# Tuning a nanobody against a MarR family regulator

The target, a DNA-binding MarR family transcriptional regulator from Pseudomonadota: MTETVQRARESELVLSEFVPFRLSVLSNTVSEGIAAQYRERFGLTIPQWRVIAVLGQSPDLAAKAIAARTAMDKVAVSRAVAGLLEAGRIERRVSPADGRSSRLSLTEAGRAIYDEVAVIARSYEAELLSVLSGKEREVLNRMLDRLAKQASPSGLW

The starting binder, a 124-residue nanobody: QVQLVESGGGLVQAGGSLRLSCAASRRTDNVFLMAWFRQAPGKEREFVAKIGLFIGTTTYGDSVKGRFTISRDKGKNTVYLQMDSLKPEDTAVYYCAALAERGEGISPEEYDYWGQGTQVTVSS

Predicted starting complex, target first:
């Protein structure tokens, strides 16, 4: 492609230079790279791991809270939760204060999986970030924080 | 604990090649980098090469780029250092190291586990 042809198509969306697309591809690449380490070993899907990860950080959550924190659609959350309940990796109890909603938490089996996969996930992250200096990591974190606030200033996401 | 055992050292003439191996114990889930360092008499340990155990990213010290290649076995806890075009200044004890927490992996102080070392001697 010549410079003249490139200039004539300046209105075109060039995905390889489009920051949101670059972030999406990186996120998907990392998610799959981590999943390659746990999928067969634990019989986990990526959506199931995301549910386990959120519950490992914050127990006793309603399904709506899980969907919000994972940025997953309701159907994907429902399928993941059903599979985890069937496998005995999470448990559900009815809230005494609100009998209309149930709360989800990790079982002992789910906690054991969380602990093992969290090590894998952190180790994968450590390798990914090892190409960056400590200062570069600080700058990256600040940029991610600023972009996240700009994209969702009210925390709607 | 992770235990590291190096092998493959020896005496070789300048221009020759050697391949070092480092076998790690089966407990490596939290280890994310393995590396080779070397120490010549009277000198500090020098970074030679590192490899990531999840992605496979490699990095080389300036003095060995283009001559040394670090690699790993799939499904095994073994890392290799192929050393080609060896020079007398490559003579040193070569150490395998593993990093289990975080860090860039260039400084010896970052590494949690060390092998006993294997001698490489390159004659003129």
């Amino acid at each position: 492609m010549t410079e003249t042809v490139q200039r004539a198509r300046e209105s075109e969306l060039v995905l390889s230079e489009f920051v949101p697309f670059r972030l999406s591809v990186l996120s998907n690449t990392v998610s799959e790279g981590i999943a390659a380490q746990y999928r067969e070993r634990f019989g986990l899907t990526i959506p199931q791991w995301r549910v386990i990860a959120v519950l490992g950080q914050s127990p006793d959550l309603a399904a709506k809270a899980i969907a919000a924190r994972t940025a997953m659609d309701k159907v994907a959350v429902s399928r993941a939760v059903a599979g985890l309940l069937e496998a005995g990796r999470i448990e559900r109890r009815v809230s005494p204060a609100d009998g209309r909603s149930s709360r989800l938490s990790l079982t002992e089996a789910g906690r054991a999986i969380y602990d093992e996969v969290a090590v894998i996930a952190r180790s994968y992250e450590a390798e990914l970030l090892s190409v960056l200096s400590g200062k570069e990591r600080e700058v990256l974190n600040r940029m991610l924080d600023r972009l996240a606030k700009q994209a969702s200033p009210s925390g709607l996401w | 604990q992770v235990q590291l055992v190096e092998s493959g050292g020896g005496l070789v003439q300048a221009g020759g090649s050697l391949r070092l191996s480092c076998a790690a114990s089966r407990r490596t889930d939290n280890v994310f980098l393995m590396a080779w360092f070397r120490q010549a008499p009277g000198k500090e340990r020098e970074f030679v090469a590192k490899i990531g155990l999840f992605i496979g990213t490699t990095t080389y010290g300036d003095s060995v780029k283009g001559r040394f290649t670090i690699s790993r076995d799939k499904g095994k806890n073994t890392v290799y250092l192929q050393m080609d075009s060896l020079k007398p200044e490559d003579t040193a004890v070569y150490y395998c190291a593993a990093l289990a927490e975080r860090g860039e992996g260039i400084s010896p102080e970052e590494y949690d586990y060390w092998g006993q070392g294997t001698q490489v001697t390159v004659s003129s």

All structures and binding effects here come from computation, and none has been measured in a laboratory. Numbering runs sequentially along each chain, without an antibody scheme.

## The site

The site is mostly helical, covering target V119, I120, R122, S123, Y124, A126, E127, L128, S130 and V131, along with Q37 and R137. Target loops contribute R41, L132 and S133.

In the starting binder's first binding loop, CDR1, D29 forms a salt bridge with target R41, and F32 rests against target S123, A126 and E127. In CDR2, binder residues 53 through 57 make backbone hydrogen bonds to target E127, while binder F54 and I55 meet target Y124. Each mutant is built from, and compared with, the best design so far: the working design.

## F32Q

As far as predicted binding goes, F32Q is detrimental. In CDR1, phenylalanine lays its ring against target S123, A126 and E127. Glutamine is flexible and polar, and probably cannot cover that surface as well. The mutant has no reliable modelled placement, so its contacts are unknown. F32 stays.

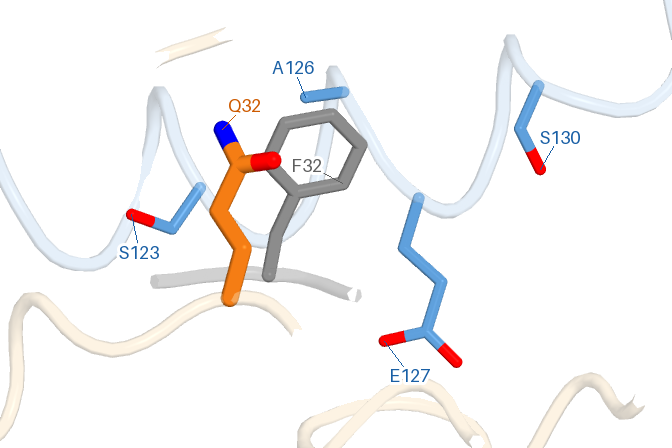
F32Q beside target S123, A126, E127 and S130, with the old side chain gray, the new one orange and target residues blue. These views use one predicted model apiece and draw its polar contacts as dashes; only those that persist from model to model count as bonds in the text.

## G52R and G103Y

For binding to the target, this pair is predicted to be very harmful. Binder G52 in CDR2 only grazes target E127, and binder G103 in CDR3 brushes target S130 and R137. The mutant cannot be placed with confidence. Bulky side chains may crowd the interface or distort loops that rely on glycine's flexibility, but neither change can be blamed alone. Both are dropped.

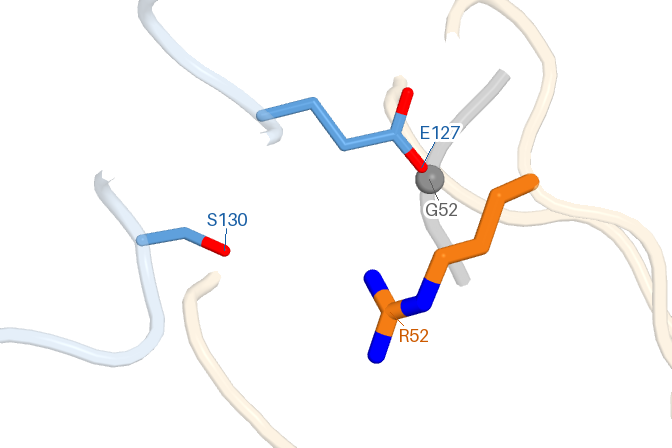
G52R with target E127 and S130.

## N30R

Given N30R, binding is expected to improve. The CDR1 asparagine makes a backbone hydrogen bond to target S123, whereas arginine makes only light contact with target V119 and S123. Those contacts do not explain the gain. N30R joins the working design.

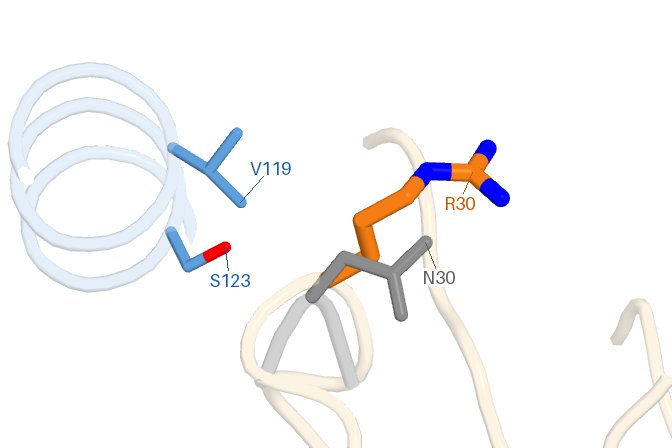
N30R with target V119 and S123.

## I55R and G103W

There is reason to expect much weaker binding from this pair. Binder I55 nestles against target Y124, E127 and L128, and in the working design binder G103 has a backbone hydrogen bond to target R137. No dependable arrangement emerges for the mutant. Arginine brings charge to a largely hydrophobic contact, and tryptophan adds considerable bulk, so either could be responsible. Neither is kept.

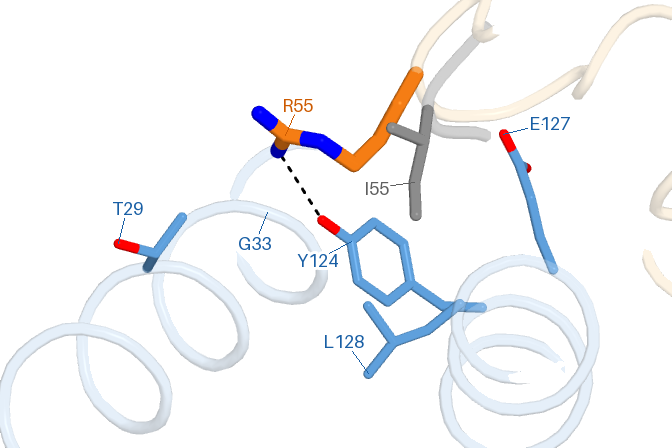
I55R with target T29, G33, Y124, E127 and L128.

## F54L and I55L

In terms of predicted binding, these two CDR2 changes are detrimental. The contacts look much the same: position 54 still meets target Q37, S123 and Y124, and position 55 still meets target Y124, E127 and L128. Both backbone hydrogen bonds survive, and binder K50 even gains a bond to the backbone of target S130. The loss may reflect a subtler mismatch in shape. The working design is unchanged.

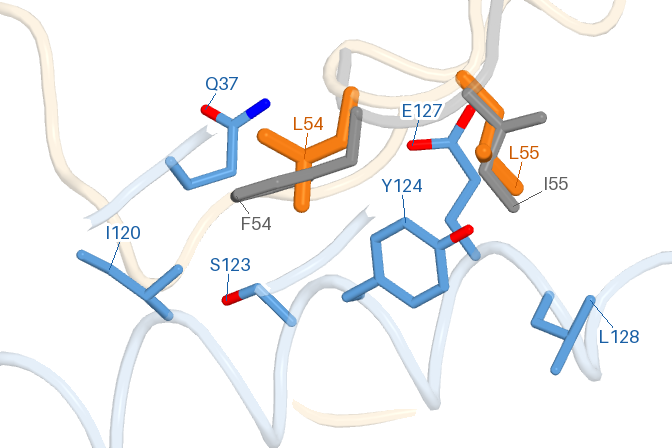
F54L and I55L with target Q37, I120, S123, Y124, E127 and L128.

## L33T and F54V

This combination is computed to do serious harm to binding. Binder L33 in CDR1 only skims target S130, while binder F54 lies against target Q37, S123 and Y124. The mutant's position on the target is uncertain. Valine may be too short to stand in for the ring, or threonine may disturb the support of the loops. Both changes are discarded.

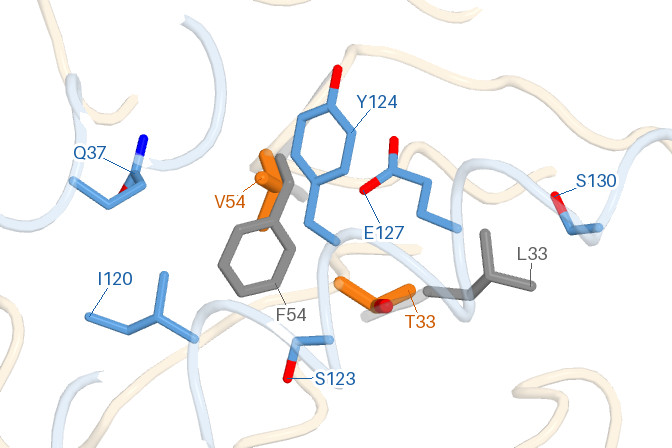
F54V and L33T with target Q37, I120, S123, Y124, E127 and S130.

## E101P

With E101P, the expectation is diminished binding. The CDR3 glutamate lightly touches target A126. Proline instead sits against target S123, and the binder shifts.

Some contacts appear, including binder F54 against target I120. However, binder D29 loses its contacts with target I120 and S123, binder F32 leaves target A126, and binder R30 approaches the similarly charged target R41. Proline's rigid backbone may reposition the binder at CDR1's expense. E101 stays.

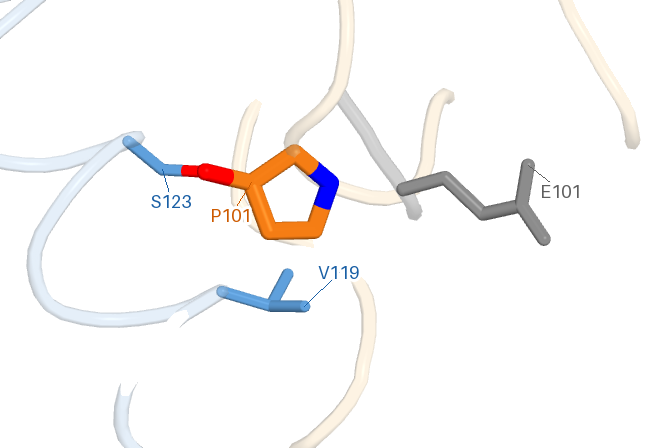
E101P with target V119 and S123, the old binder overlaid on the new pose.

## F32L

There is reason to expect that F32L makes binding far weaker. The ring that covers target S123, A126 and E127 is gone, and no trustworthy placement is found. Since polar glutamine and hydrophobic leucine both fall short, the broad, flat shape of phenylalanine probably matters more than hydrophobicity alone. F32 is retained.

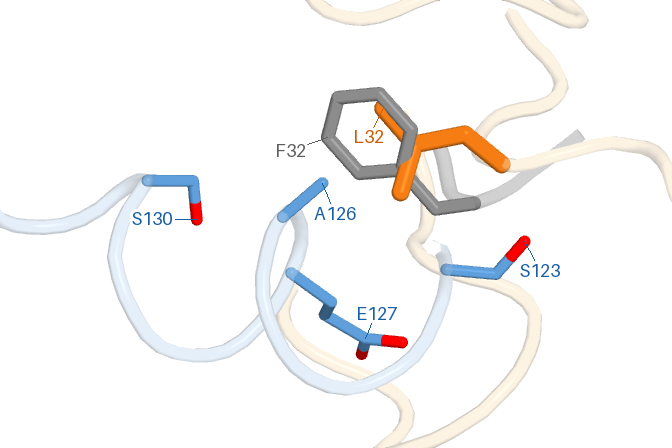
F32L with target S123, A126, E127 and S130.

## D29S

Where modelled binding is concerned, D29S is detrimental. This CDR1 aspartate pairs with target R41, leans on target I120 and makes a backbone hydrogen bond to target S123. Serine, shorter and uncharged, keeps only the backbone bond. The missing salt bridge and packing are the likely cost, and D29 stays.

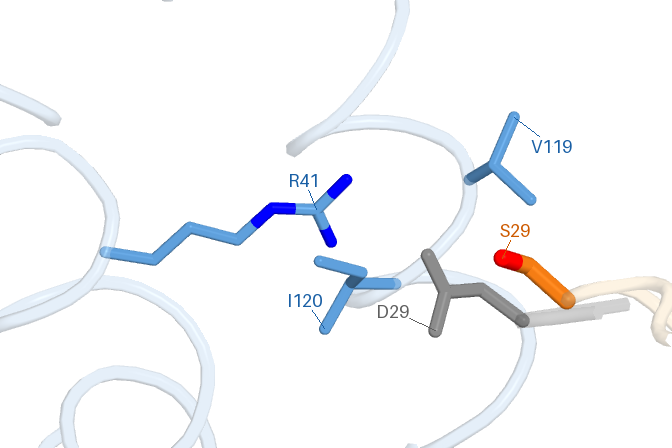
D29S with target R41, V119 and I120.

## E104D

For predicted binding, E104D is inconsequential. Glutamate and aspartate at this CDR3 position both make only glancing contact with target S130 and R137. Shortening a loosely engaged side chain while keeping its charge seems to alter little. The change is not carried forward.

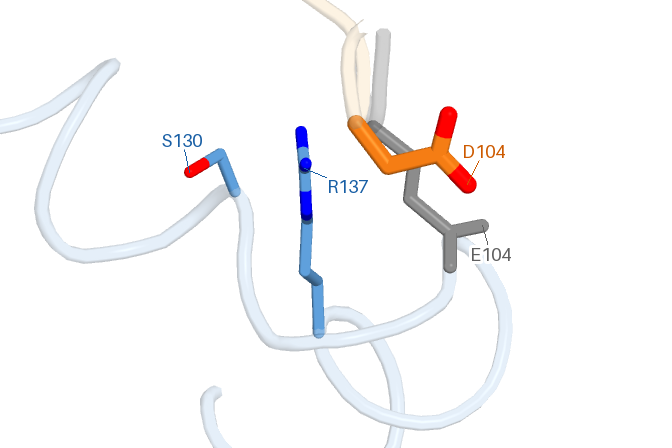
E104D with target S130 and R137.

## G103I

Given G103I, binding is expected to decline. Glycine's backbone hydrogen bond to target R137 gives way to isoleucine packing against target A126 and E127, and the binder moves.

Binder R30 gains a salt bridge with target E116 but nears the positive target R41. Binder F32 trades target A126 for V119, and binder D29 loses target I120 and S123. As with E101P, a new CDR3 contact appears to pull CDR1 out of position. G103 stays.

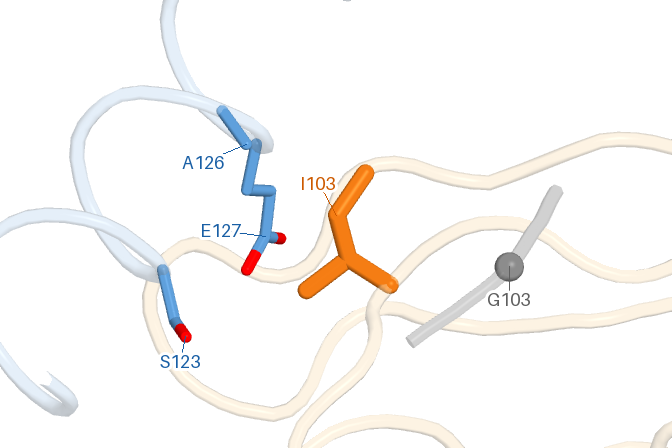
G103I with target S123, A126 and E127, the old binder overlaid on the new pose.

## F54N

There is reason to expect that F54N leaves binding about as strong as before. Phenylalanine presses against target Q37, S123 and Y124. Asparagine keeps the Y124 contact and the backbone bond to target E127, and adds hydrogen bonds to target Q37, S123 and E127. Its amide apparently makes up for the lost ring by engaging these polar neighbors, which leucine and valine side chains cannot do. The working design keeps F54.

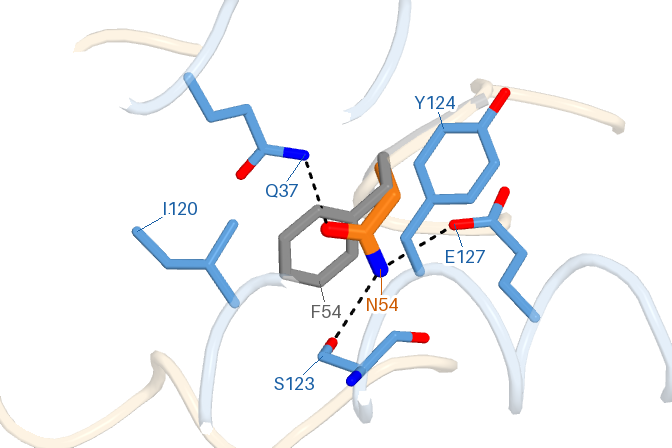
F54N with target Q37, I120, S123, Y124 and E127.

## G52Q

As far as computed binding goes, G52Q is strongly detrimental. Glycine hardly touches target E127, but it directly precedes the CDR2 stretch whose backbone holds that residue. The mutant has no convincing placement. With the earlier pair containing G52R, this suggests that the loop needs glycine's small size or backbone freedom. G52 stays.

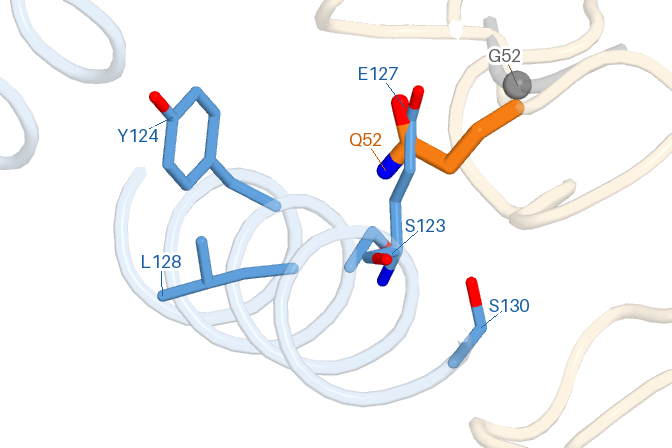
G52Q overlaid on the earlier design's pose, with target S123, Y124, E127, L128 and S130.

## E104R

For binding to the target, E104R is predicted to be beneficial. Glutamate only brushes target S130 and R137, whereas arginine lies against target L132. Binder F54 also gains contact with target I120. Arginine's length may let it reach a hydrophobic surface that neither glutamate nor aspartate uses, although the charge reversal could matter too. E104R joins N30R in the working design.

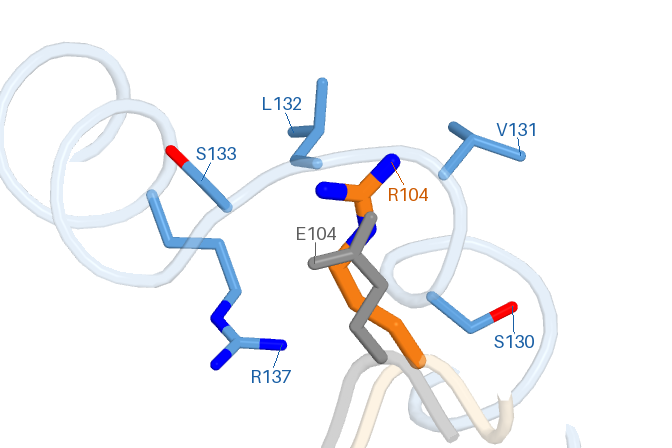
E104R with target S130, V131, L132, S133 and R137.

## R27L and T57S

Given these two changes, improved binding is expected. In CDR1, binder R27 sits near the positive target R41. Leucine has no steady target contact and presumably relieves that repulsion.

In CDR2, T57 only grazes target E127 in the working design, while serine hydrogen-bonds to it through both backbone and side chain. Binder F54 also gains a backbone bond to target Q37. Either change could account for the improvement, and both are kept.

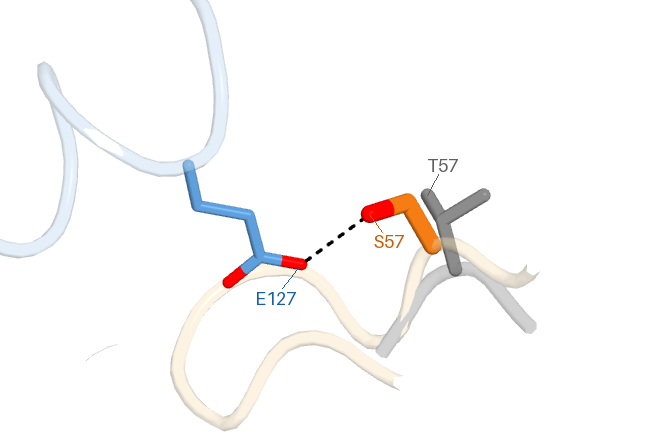
T57S with target E127.

## What this target wants

The best design carries R27L, N30R, T57S and E104R. Its predicted binding is far better than that of the start, and its interface is modelled with confidence.

Final sequence: QVQLVESGGGLVQAGGSLRLSCAASRLTDRVFLMAWFRQAPGKEREFVAKIGLFIGSTTYGDSVKGRFTISRDKGKNTVYLQMDSLKPEDTAVYYCAALAERGRGISPEEYDYWGQGTQVTVSS

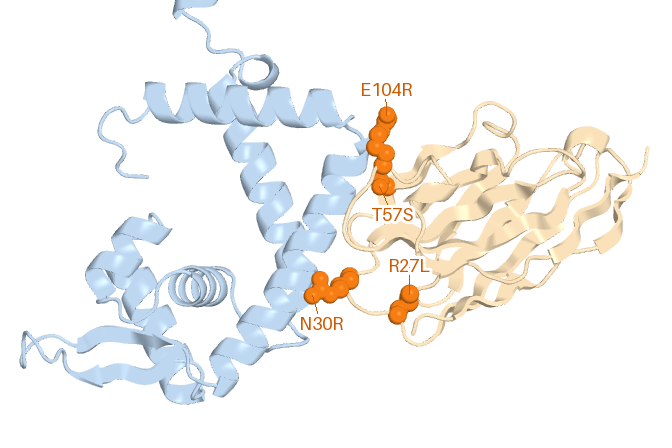
The final complex, with the target pale blue, the binder pale orange and side chains that differ from the start as orange spheres.

The predictions favor a CDR2 whose backbone, from residue 53 to 57, holds target E127, with glycine at 52 and plausibly serine at 57. Binder I55 supplies hydrophobic contact with target Y124 and L128, and binder position 54 accepts either phenylalanine's ring or asparagine's amide.

In CDR1, they favor phenylalanine at 32 against the target helix and aspartate at 29 opposite target R41, perhaps helped by an uncharged residue at 27. Arginine is preferred at binder position 30, where it ends up against target V119 despite the nearby target R122. In CDR3, they favor glycine at 103 and an arginine at 104 that reaches target L132.

They argue against enlarging either glycine, replacing the ring at 32, removing the charge at 29 or putting proline at 101. New CDR3 contacts look like a poor trade when they displace CDR1.